# Reading a nanobody interface on LolD

A phenylalanine stands among leucines on a helical patch of LolD, the only aromatic ring in a site that also carries glutamates, arginines and a lysine. LolD, our target, is the ATP-binding protein of the bacterial lipoprotein-releasing system, and the binder is a nanobody of 120 residues. Every structure and binding effect described here is computed rather than measured.

Target sequence: MITIKGVKKNYGNTSVLKGIDATISKGDFITLVGASGAGKSTLLHLIAGLDTSTDGSIKFNGISLEDMTKSDLNTFRNSHVGLVFQFHNLLPELTALENTTLPKWIGGSMDDQAKARALELLELLGIADRADHLPSELSGGEQQRVALARALMNEPEILLADEPTGNLDSANAQAVHELLINLNEKFGQTIVVVTHNEALASLGNRHWKMTDGSLLQS

Starting nanobody sequence: QLQLQESGPGLVKPSETLSLTCTVSGGSTFFRYLILGWIRQPPGKGLEWIGHIYGGEDTYYNPSLENRVTISVDTSKNQFSLKLSSVTAADTAVYYCARATVVSDDFDHRGQGTLVTVSS

Folding the sequences together gives this model.
Amino acid sequence: MITIKGVKKNYGNTSVLKGIDATISKGDFITLVGASGAGKSTLLHLIAGLDTSTDGSIKFNGISLEDMTKSDLNTFRNSHVGLVFQFHNLLPELTALENTTLPKWIGGSMDDQAKARALELLELLGIADRADHLPSELSGGEQQRVALARALMNEPEILLADEPTGNLDSANAQAVHELLINLNEKFGQTIVVVTHNEALASLGNRHWKMTDGSLLQS
Amino acid sequence: QLQLQESGPGLVKPSETLSLTCTVSGGSTFFRYLILGWIRQPPGKGLEWIGHIYGGEDTYYNPSLENRVTISVDTSKNQFSLKLSSVTAADTAVYYCARATVVSDDFDHRGQGTLVTVSS
Repeated sequence: MITIKGVKKNYGNTSVLKGIDATISKGDFITLVGASGAGKSTLLHLIAGLDTSTDGSIKFNGISLEDMTKSDLNTFRNSHVGLVFQFHNLLPELTALENTTLPKWIGGSMDDQAKARALELLELLGIADRADHLPSELSGGEQQRVALARALMNEPEILLADEPTGNLDSANAQAVHELLINLNEKFGQTIVVVTHNEALASLGNRHWKMTDGSLLQS
Repeated sequence: QLQLQESGPGLVKPSETLSLTCTVSGGSTFFRYLILGWIRQPPGKGLEWIGHIYGGEDTYYNPSLENRVTISVDTSKNQFSLKLSSVTAADTAVYYCARATVVSDDFDHRGQGTLVTVSS
């Protein structure tokens, strides 16, 4: 699915990624751990097509992200990547249902079928009774479930999560961990999770550790 | 807003195959993240899980029935089906198609149900 070869990333004089070689296979559940500032979020953002590498290549199904135009990268992110962040980034003026449909708005395919799909995703994740609520009316755990529903809206080939439970209490964090496990185990969803949470880090079939811009795989 | 509707014969002869279809509407062709299943309620008894399918691909069956049961999906028609072979009077029940979620493995979201009687 994804091939990462010799990937480096610099910000000015600071070298953050120092040559990353890795692969992501369909159906993988990968946990990425490491110290703060080790390069975990930087690597995740490069894989997501949110930033570009300084050197090396990232291929999605044999197609290099570095060779894509800005328009092609926007289509790649919208169509193939689901994103979940520690801070959910829900639009405060939109309901849970409306936030969930955003990937269809961005992709230009918003219709009545998209609304039905969004409601089905909210039902799948146990928050359909909150569909008409604004983010300010939702708990942090409920907000993360909406963010997860939004990330699944376009049936992404890969779900990328950056500290998805980092702002949640332990009960809500465990509930989100179980959702991620079930998505991978029941539906074969490819998942890469950056986390400091030890319970979440122990999940999945592959475990990555980042140290000072270098990746160790097991 | 997912809607489930059972259809099929209400009477089946002993030793024949019971065949039911569930039409899925309101959710369109979005089967990848659905957990769909069949449950039944024999007269005067509780609900019995028959089996289910994840994302239209991976099936799981009640061990007591697994040698007689097949669940399949036709995504082009927005339908999934149950076949139960070699039926006896013990298979007389109200049959429901149903949906579960990843937060609950209860099949609370059900169709209206259809009574199937196994009789000569």

Residues are numbered sequentially along each chain, not by an antibody scheme. Each variant is made from the best design so far, the incumbent, and compared with it.

## The three binding loops

The first variant, F30D/T101L/V102I, puts an acid in the binder's CDR1 and two larger hydrophobic side chains in CDR3. The starting design cannot be placed reliably on LolD, so the old residues have no contacts we can name. Following these replacements, the complex is predicted to be less stable. The variant has no dependable placement either, and the loss cannot be assigned to any one change.

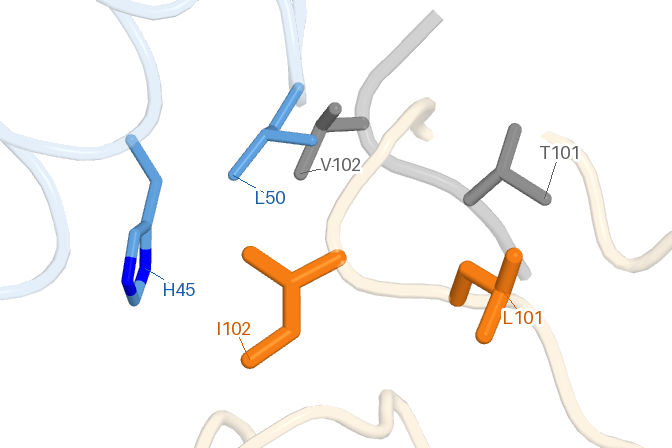
V102I and T101L near target His45 and Leu50, with the old binder overlaid on the new pose, old side chains in gray, new ones in orange and target residues in blue. Throughout, dashed lines are the polar contacts of just the one model drawn; the text follows the consensus of the predictions, so the two can differ.

T101I exchanges the hydroxyl-bearing Thr101 of CDR3, whose partners are unknown, for a purely hydrophobic residue. In this variant, the modelled interaction with the target is weakened. Its position on LolD remains uncertain, so contacts offer no explanation.

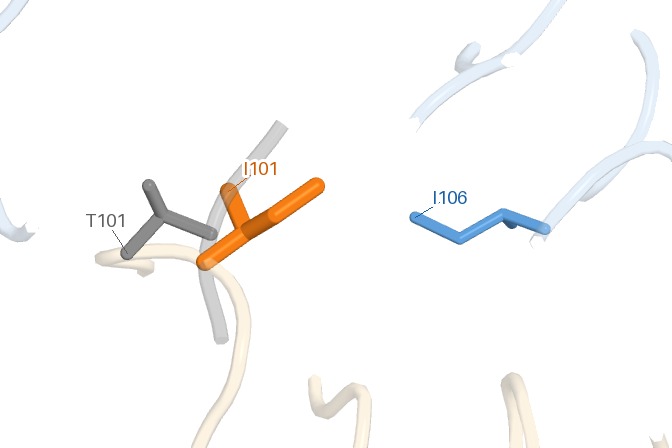
T101I near target Ile106, with the old binder overlaid on the new pose.

Y54F removes the hydroxyl from a CDR2 tyrosine, again with no established contacts. Against the target, the prediction is a step back from the incumbent. The hydroxyl may be useful, but without a trustworthy structure we cannot say how.

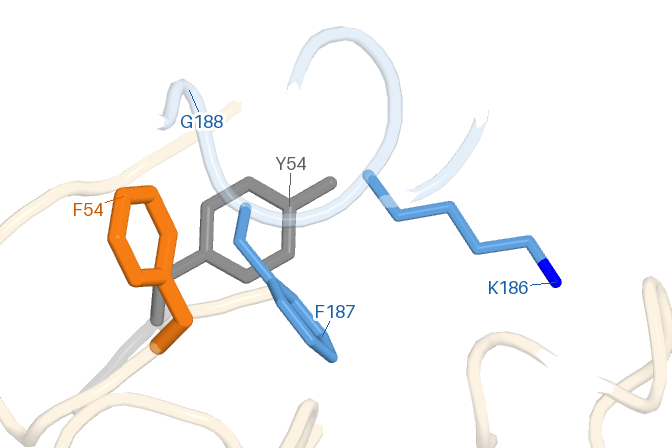
Y54F beside target Lys186, Phe187 and Gly188, with the old binder overlaid on the new pose.

R99H swaps a long, positive CDR3 side chain, its partners likewise unresolved, for a shorter and mostly neutral ring. Predicted affinity declines from that of the incumbent. No reliable arrangement emerges, so lost charge or reach is only a possible cause.

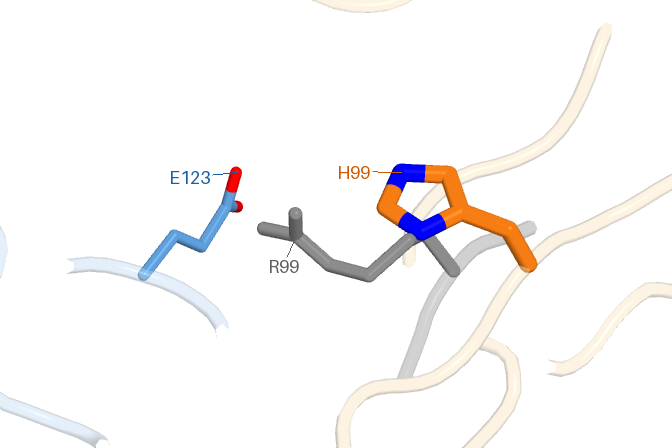
R99H shown with target Glu123.

F30N puts a small, neutral amide in place of the Phe30 ring of CDR1, which also has no assignable contacts. Put simply, this binder is expected to stick more tightly, and it becomes the incumbent. The complex now has a well-defined geometry, in which Asn30 hydrogen-bonds to target Arg117 and Glu155. An amide both donates and accepts hydrogen bonds, which probably suits this oppositely charged pair. Phenylalanine can do neither, and the earlier aspartate might repel Glu155, although it was never tested alone.

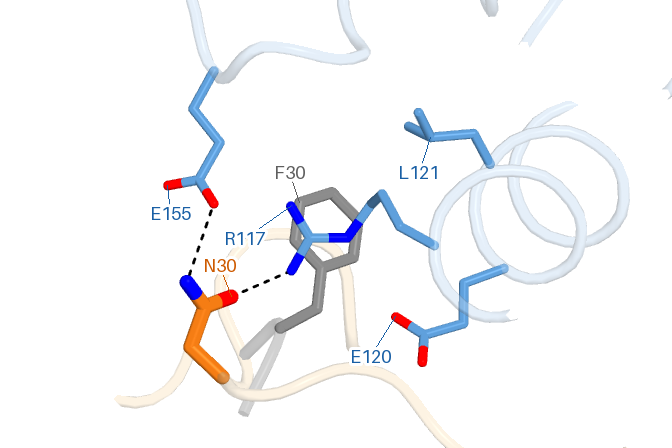
F30N among target Arg117, Glu120, Leu121 and Glu155.

## The leucine patch and its charged rim

With Asn30 carried forward, Y33G removes the side chain of binder Tyr33. That ring lies against target Arg117, Leu121, Leu124, Leu152 and Glu155, and the residue hydrogen-bonds to the Leu152 backbone. If the binder acquires this replacement, the computed complex becomes far less stable. It can no longer be placed with confidence. Glycine presumably leaves the leucines uncovered and loosens CDR1 as well.

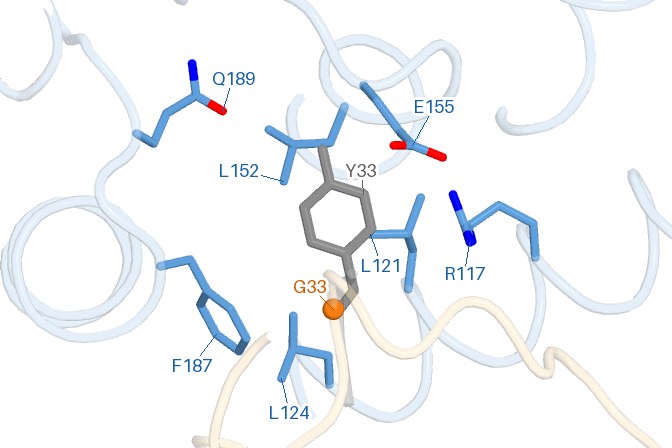
Y33G overlaid on the earlier pose, with target Leu121, Leu124, Leu152 and Glu155.

R99N returns to binder Arg99, which in the incumbent rests against target Glu123, forms a salt bridge with it and hydrogen-bonds to the Glu120 backbone. Following the replacement, the predicted complex is much less stable, and its geometry becomes uncertain. Asparagine and histidine both lack arginine's length and dependable charge, which suggests that this acidic edge favors a long, positive partner.

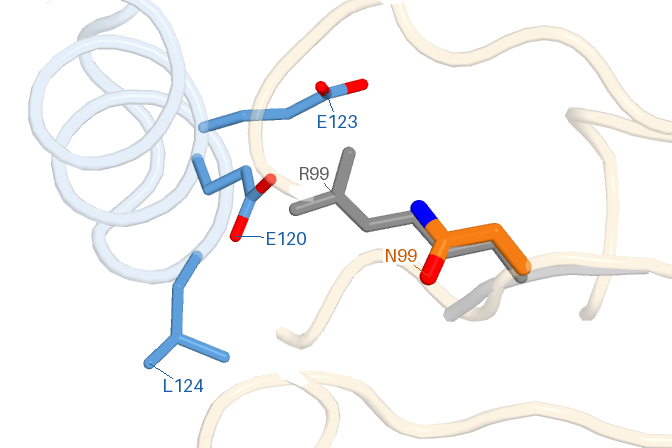
R99N overlaid on the earlier pose, with target Glu120, Glu123 and Leu124.

V102Q/D105Q introduces two glutamines into CDR3. Binder Val102 touches target Leu124 and Asn182 and shares a main-chain hydrogen bond with Leu124, while binder Asp105 forms a salt bridge with target Lys186. In this variant, the modelled interaction is greatly weakened, and no credible placement remains. A polar group against leucine could be costly, as could the lost charge pair, but the two effects cannot be separated.

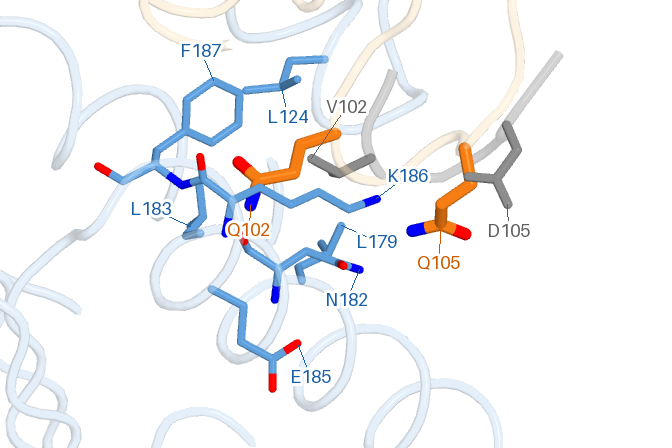
V102Q/D105Q overlaid on the earlier pose, with target Leu124, Asn182 and Lys186.

S28Y/L34I/V102L alters CDR1 and CDR3 together. Binder Ser28 hydrogen-bonds to target Arg117 and Glu120, binder Leu34 leans on Glu120, and Val102 sits as just described. Against the target, the prediction is an improvement on the incumbent, and all three replacements are carried forward.

Leu102 keeps valine's contacts and also reaches target Leu179, Leu183 and Phe187. Ile34 still meets Glu120, while Tyr28 gives up serine's hydrogen bonds and only grazes target Ala116. Elsewhere, binder Leu2 gains contact with Glu120, and binder Arg32 with Arg117 and Phe187. Tyr33 loses its contacts with Arg117 and Leu124 and its bond to the Leu152 backbone. Fuller hydrophobic packing by Leu102 is a plausible source of the gain, though no variant isolates it.

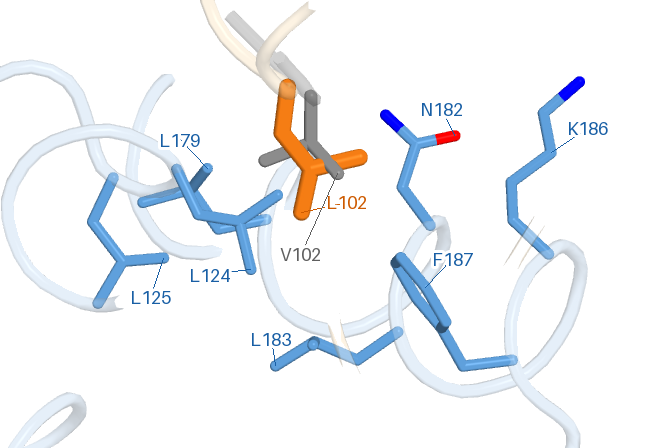
V102L among target Leu124, Leu179, Asn182, Leu183 and Phe187.

## The surface around target Phe187

Y33W enlarges the ring at binder position 33. Here the tyrosine contacts target Leu121, Leu152, Glu155, Leu183 and Phe187 and hydrogen-bonds to Gln189. Predicted affinity shows no real departure from the incumbent, which stays in place. Trp33 covers the same residues and bonds to the Leu152 backbone instead, while binder Arg32 loses its contacts with Arg117 and Phe187. Either aromatic side chain seems able to fill this space.

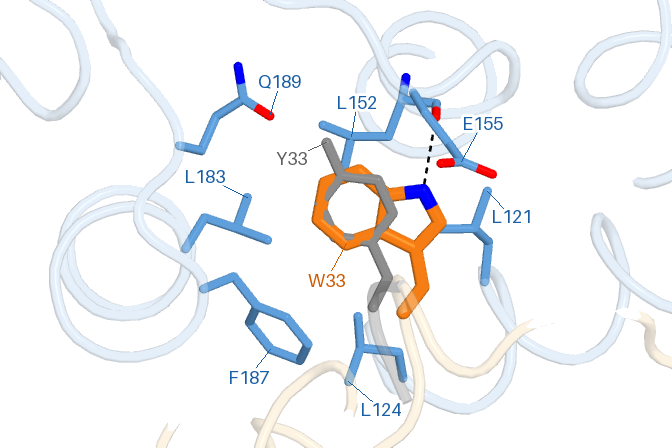
Y33W with target Leu121, Leu152, Phe187 and Gln189.

I34P/T101G changes binder Ile34, which rests on target Glu120, and binder Thr101, which lies against target Glu123 and Leu124. In plain terms, this binder is expected to hold on far less tightly. Its placement is too doubtful to yield contacts. Proline restricts the backbone and glycine frees it, so either might distort a loop in addition to giving up packing.

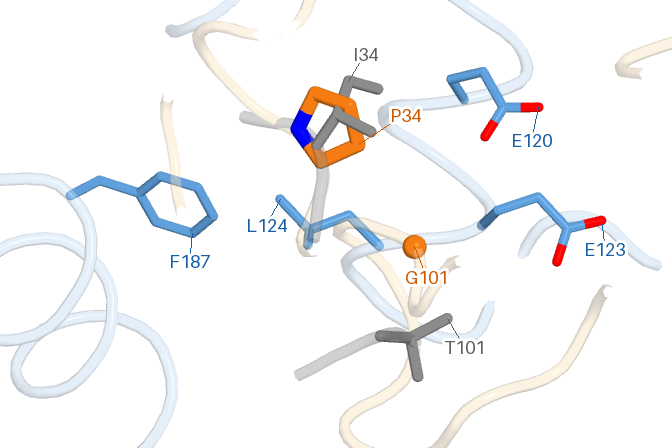
I34P/T101G overlaid on the earlier pose, with target Glu120, Glu123 and Leu124.

Y33T keeps a hydroxyl at binder position 33 but puts a short, branched side chain where the ring meets target Leu121, Leu152, Leu183 and Phe187. With this replacement, the computed complex becomes far less stable and has no reliable geometry. Taken with glycine and tryptophan, threonine suggests that the position needs a broad aromatic surface, for which a hydroxyl is no substitute.

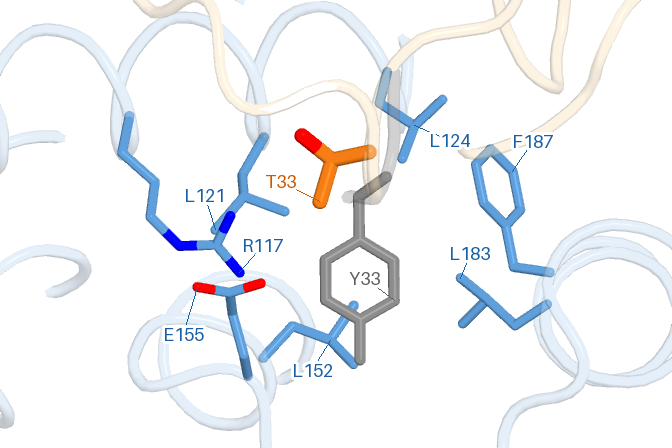
Y33T with target Leu121, Leu152, Leu183 and Phe187.

## CDR1, CDR2 and the edges of the site

Y33W/D58T pairs tryptophan at that same tyrosine site with a change in CDR2, where binder Asp58 only brushes target Lys186. Against the target, the prediction is an advance on the incumbent, and both replacements are kept.

Thr58 hydrogen-bonds to the Lys186 backbone, and binder Tyr60 now settles against that lysine. Trp33 contacts target Leu121, Leu152, Leu183 and Phe187 and bonds to the Leu152 backbone, while Arg32 loses the same contacts as with Y33W alone. Since that single replacement makes little difference, the gain points to D58T, at least alongside Trp33. Threonine may let CDR2 fit this edge more comfortably.

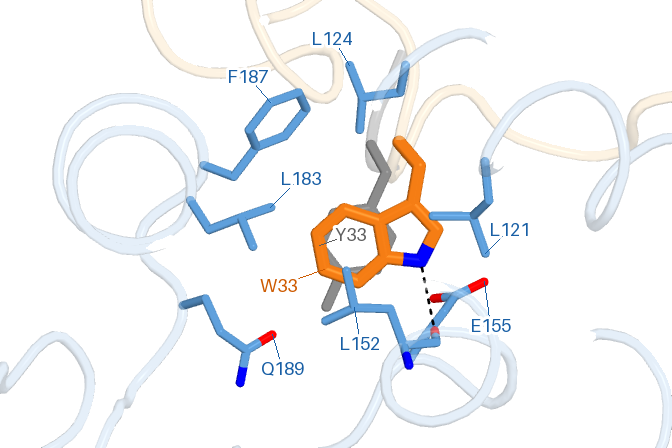
Y33W among target Leu121, Leu152, Leu183 and Phe187.

Y28S/W33Y/L102I changes binder Tyr28, which now lies along target Ala116, Arg117 and Glu120, together with Trp33 and Leu102 on the leucine patch. Predicted affinity falls far below that of the incumbent.

Ser28 hydrogen-bonds to Glu120, Tyr33 still covers the patch and bonds to target Gln189, and Ile102 keeps all of leucine's partners. Nearby, binder Phe31 gains contacts with target Arg117, Leu121 and Glu155, but the Asn30 bond to Glu155 disappears, as do the Thr58 and Tyr60 contacts with Lys186. The loops may have shifted unfavorably, although the contacts do not readily explain so large a loss or identify which replacement causes it.

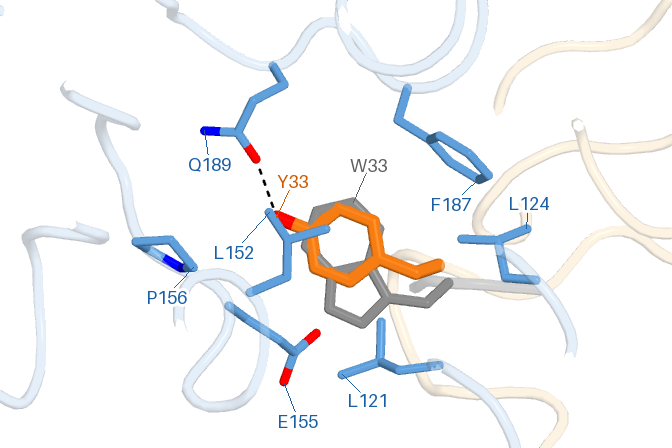
W33Y with target Leu121, Leu124, Leu152, Glu155 and Gln189.

G26F/Y28Q/Y60R alters both flanks. Binder Gly26 just reaches target Ala116, Tyr28 lies along Ala116, Arg117 and Glu120, and binder Tyr60 rests on target Lys186. Put simply, this binder is expected to stick about as well as before, so the incumbent stays.

Phe26 makes no lasting contact, Gln28 touches Arg117, and Arg60 skims target Glu185. The Thr58 bond to Lys186 is also lost, a warning against explaining the earlier gain by that bond alone. These flanking positions appear tolerant, unless opposing effects cancel.

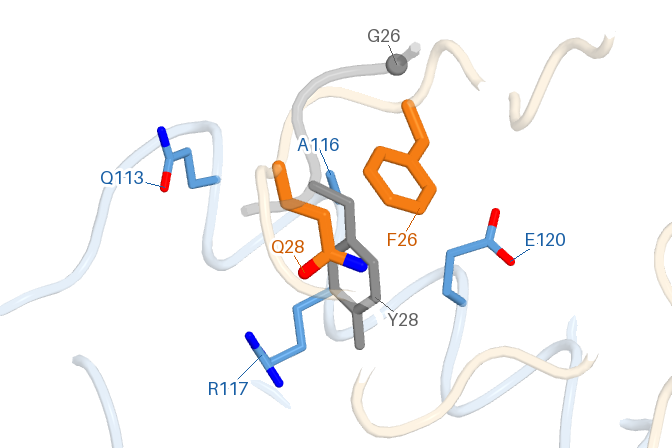
Y28Q and G26F beside target Gln113, Ala116, Arg117 and Glu120.

## The interface as a whole

The best design overall is the Y33W/D58T variant. It differs from the start by S28Y/F30N/Y33W/L34I/D58T/V102L, is predicted to bind far better, and has a confidently modelled interface.

Its sequence: QLQLQESGPGLVKPSETLSLTCTVSGGYTNFRWIILGWIRQPPGKGLEWIGHIYGGETTYYNPSLENRVTISVDTSKNQFSLKLSSVTAADTAVYYCARATLVSDDFDHRGQGTLVTVSS

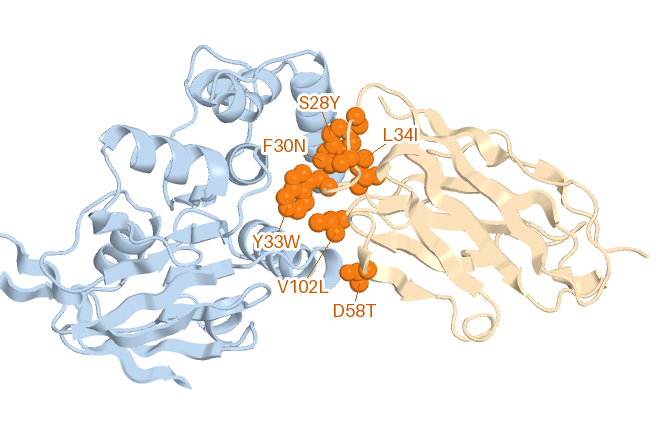
The whole final complex, with the target in pale blue, the binder in pale orange and side chains that differ from the start as orange spheres.

The predictions favor a binder that covers target Phe187 and the surrounding leucines from two loops. Binder position 33 needs a large aromatic side chain, tryptophan or tyrosine. At binder position 102, the best designs carry leucine, which reaches target Leu179 and Leu183 while its backbone bonds to Leu124.

Around this core, the predictions favor matched polar groups on the binder: asparagine at 30 facing target Glu155, arginine at 99 facing Glu120 and Glu123, and threonine at 58 near Lys186. They also support keeping binder Tyr54 and Thr101, while positions 26, 28 and 60 seem to allow more freedom.

They argue against small residues at 33 and shorter, neutral ones at 99. Glutamines at 102 and 105, or proline at 34 with glycine at 101, are disfavored as pairs. Even conservative replacements deserve caution, since a variant can keep most of its local contacts and still lose much of its predicted affinity.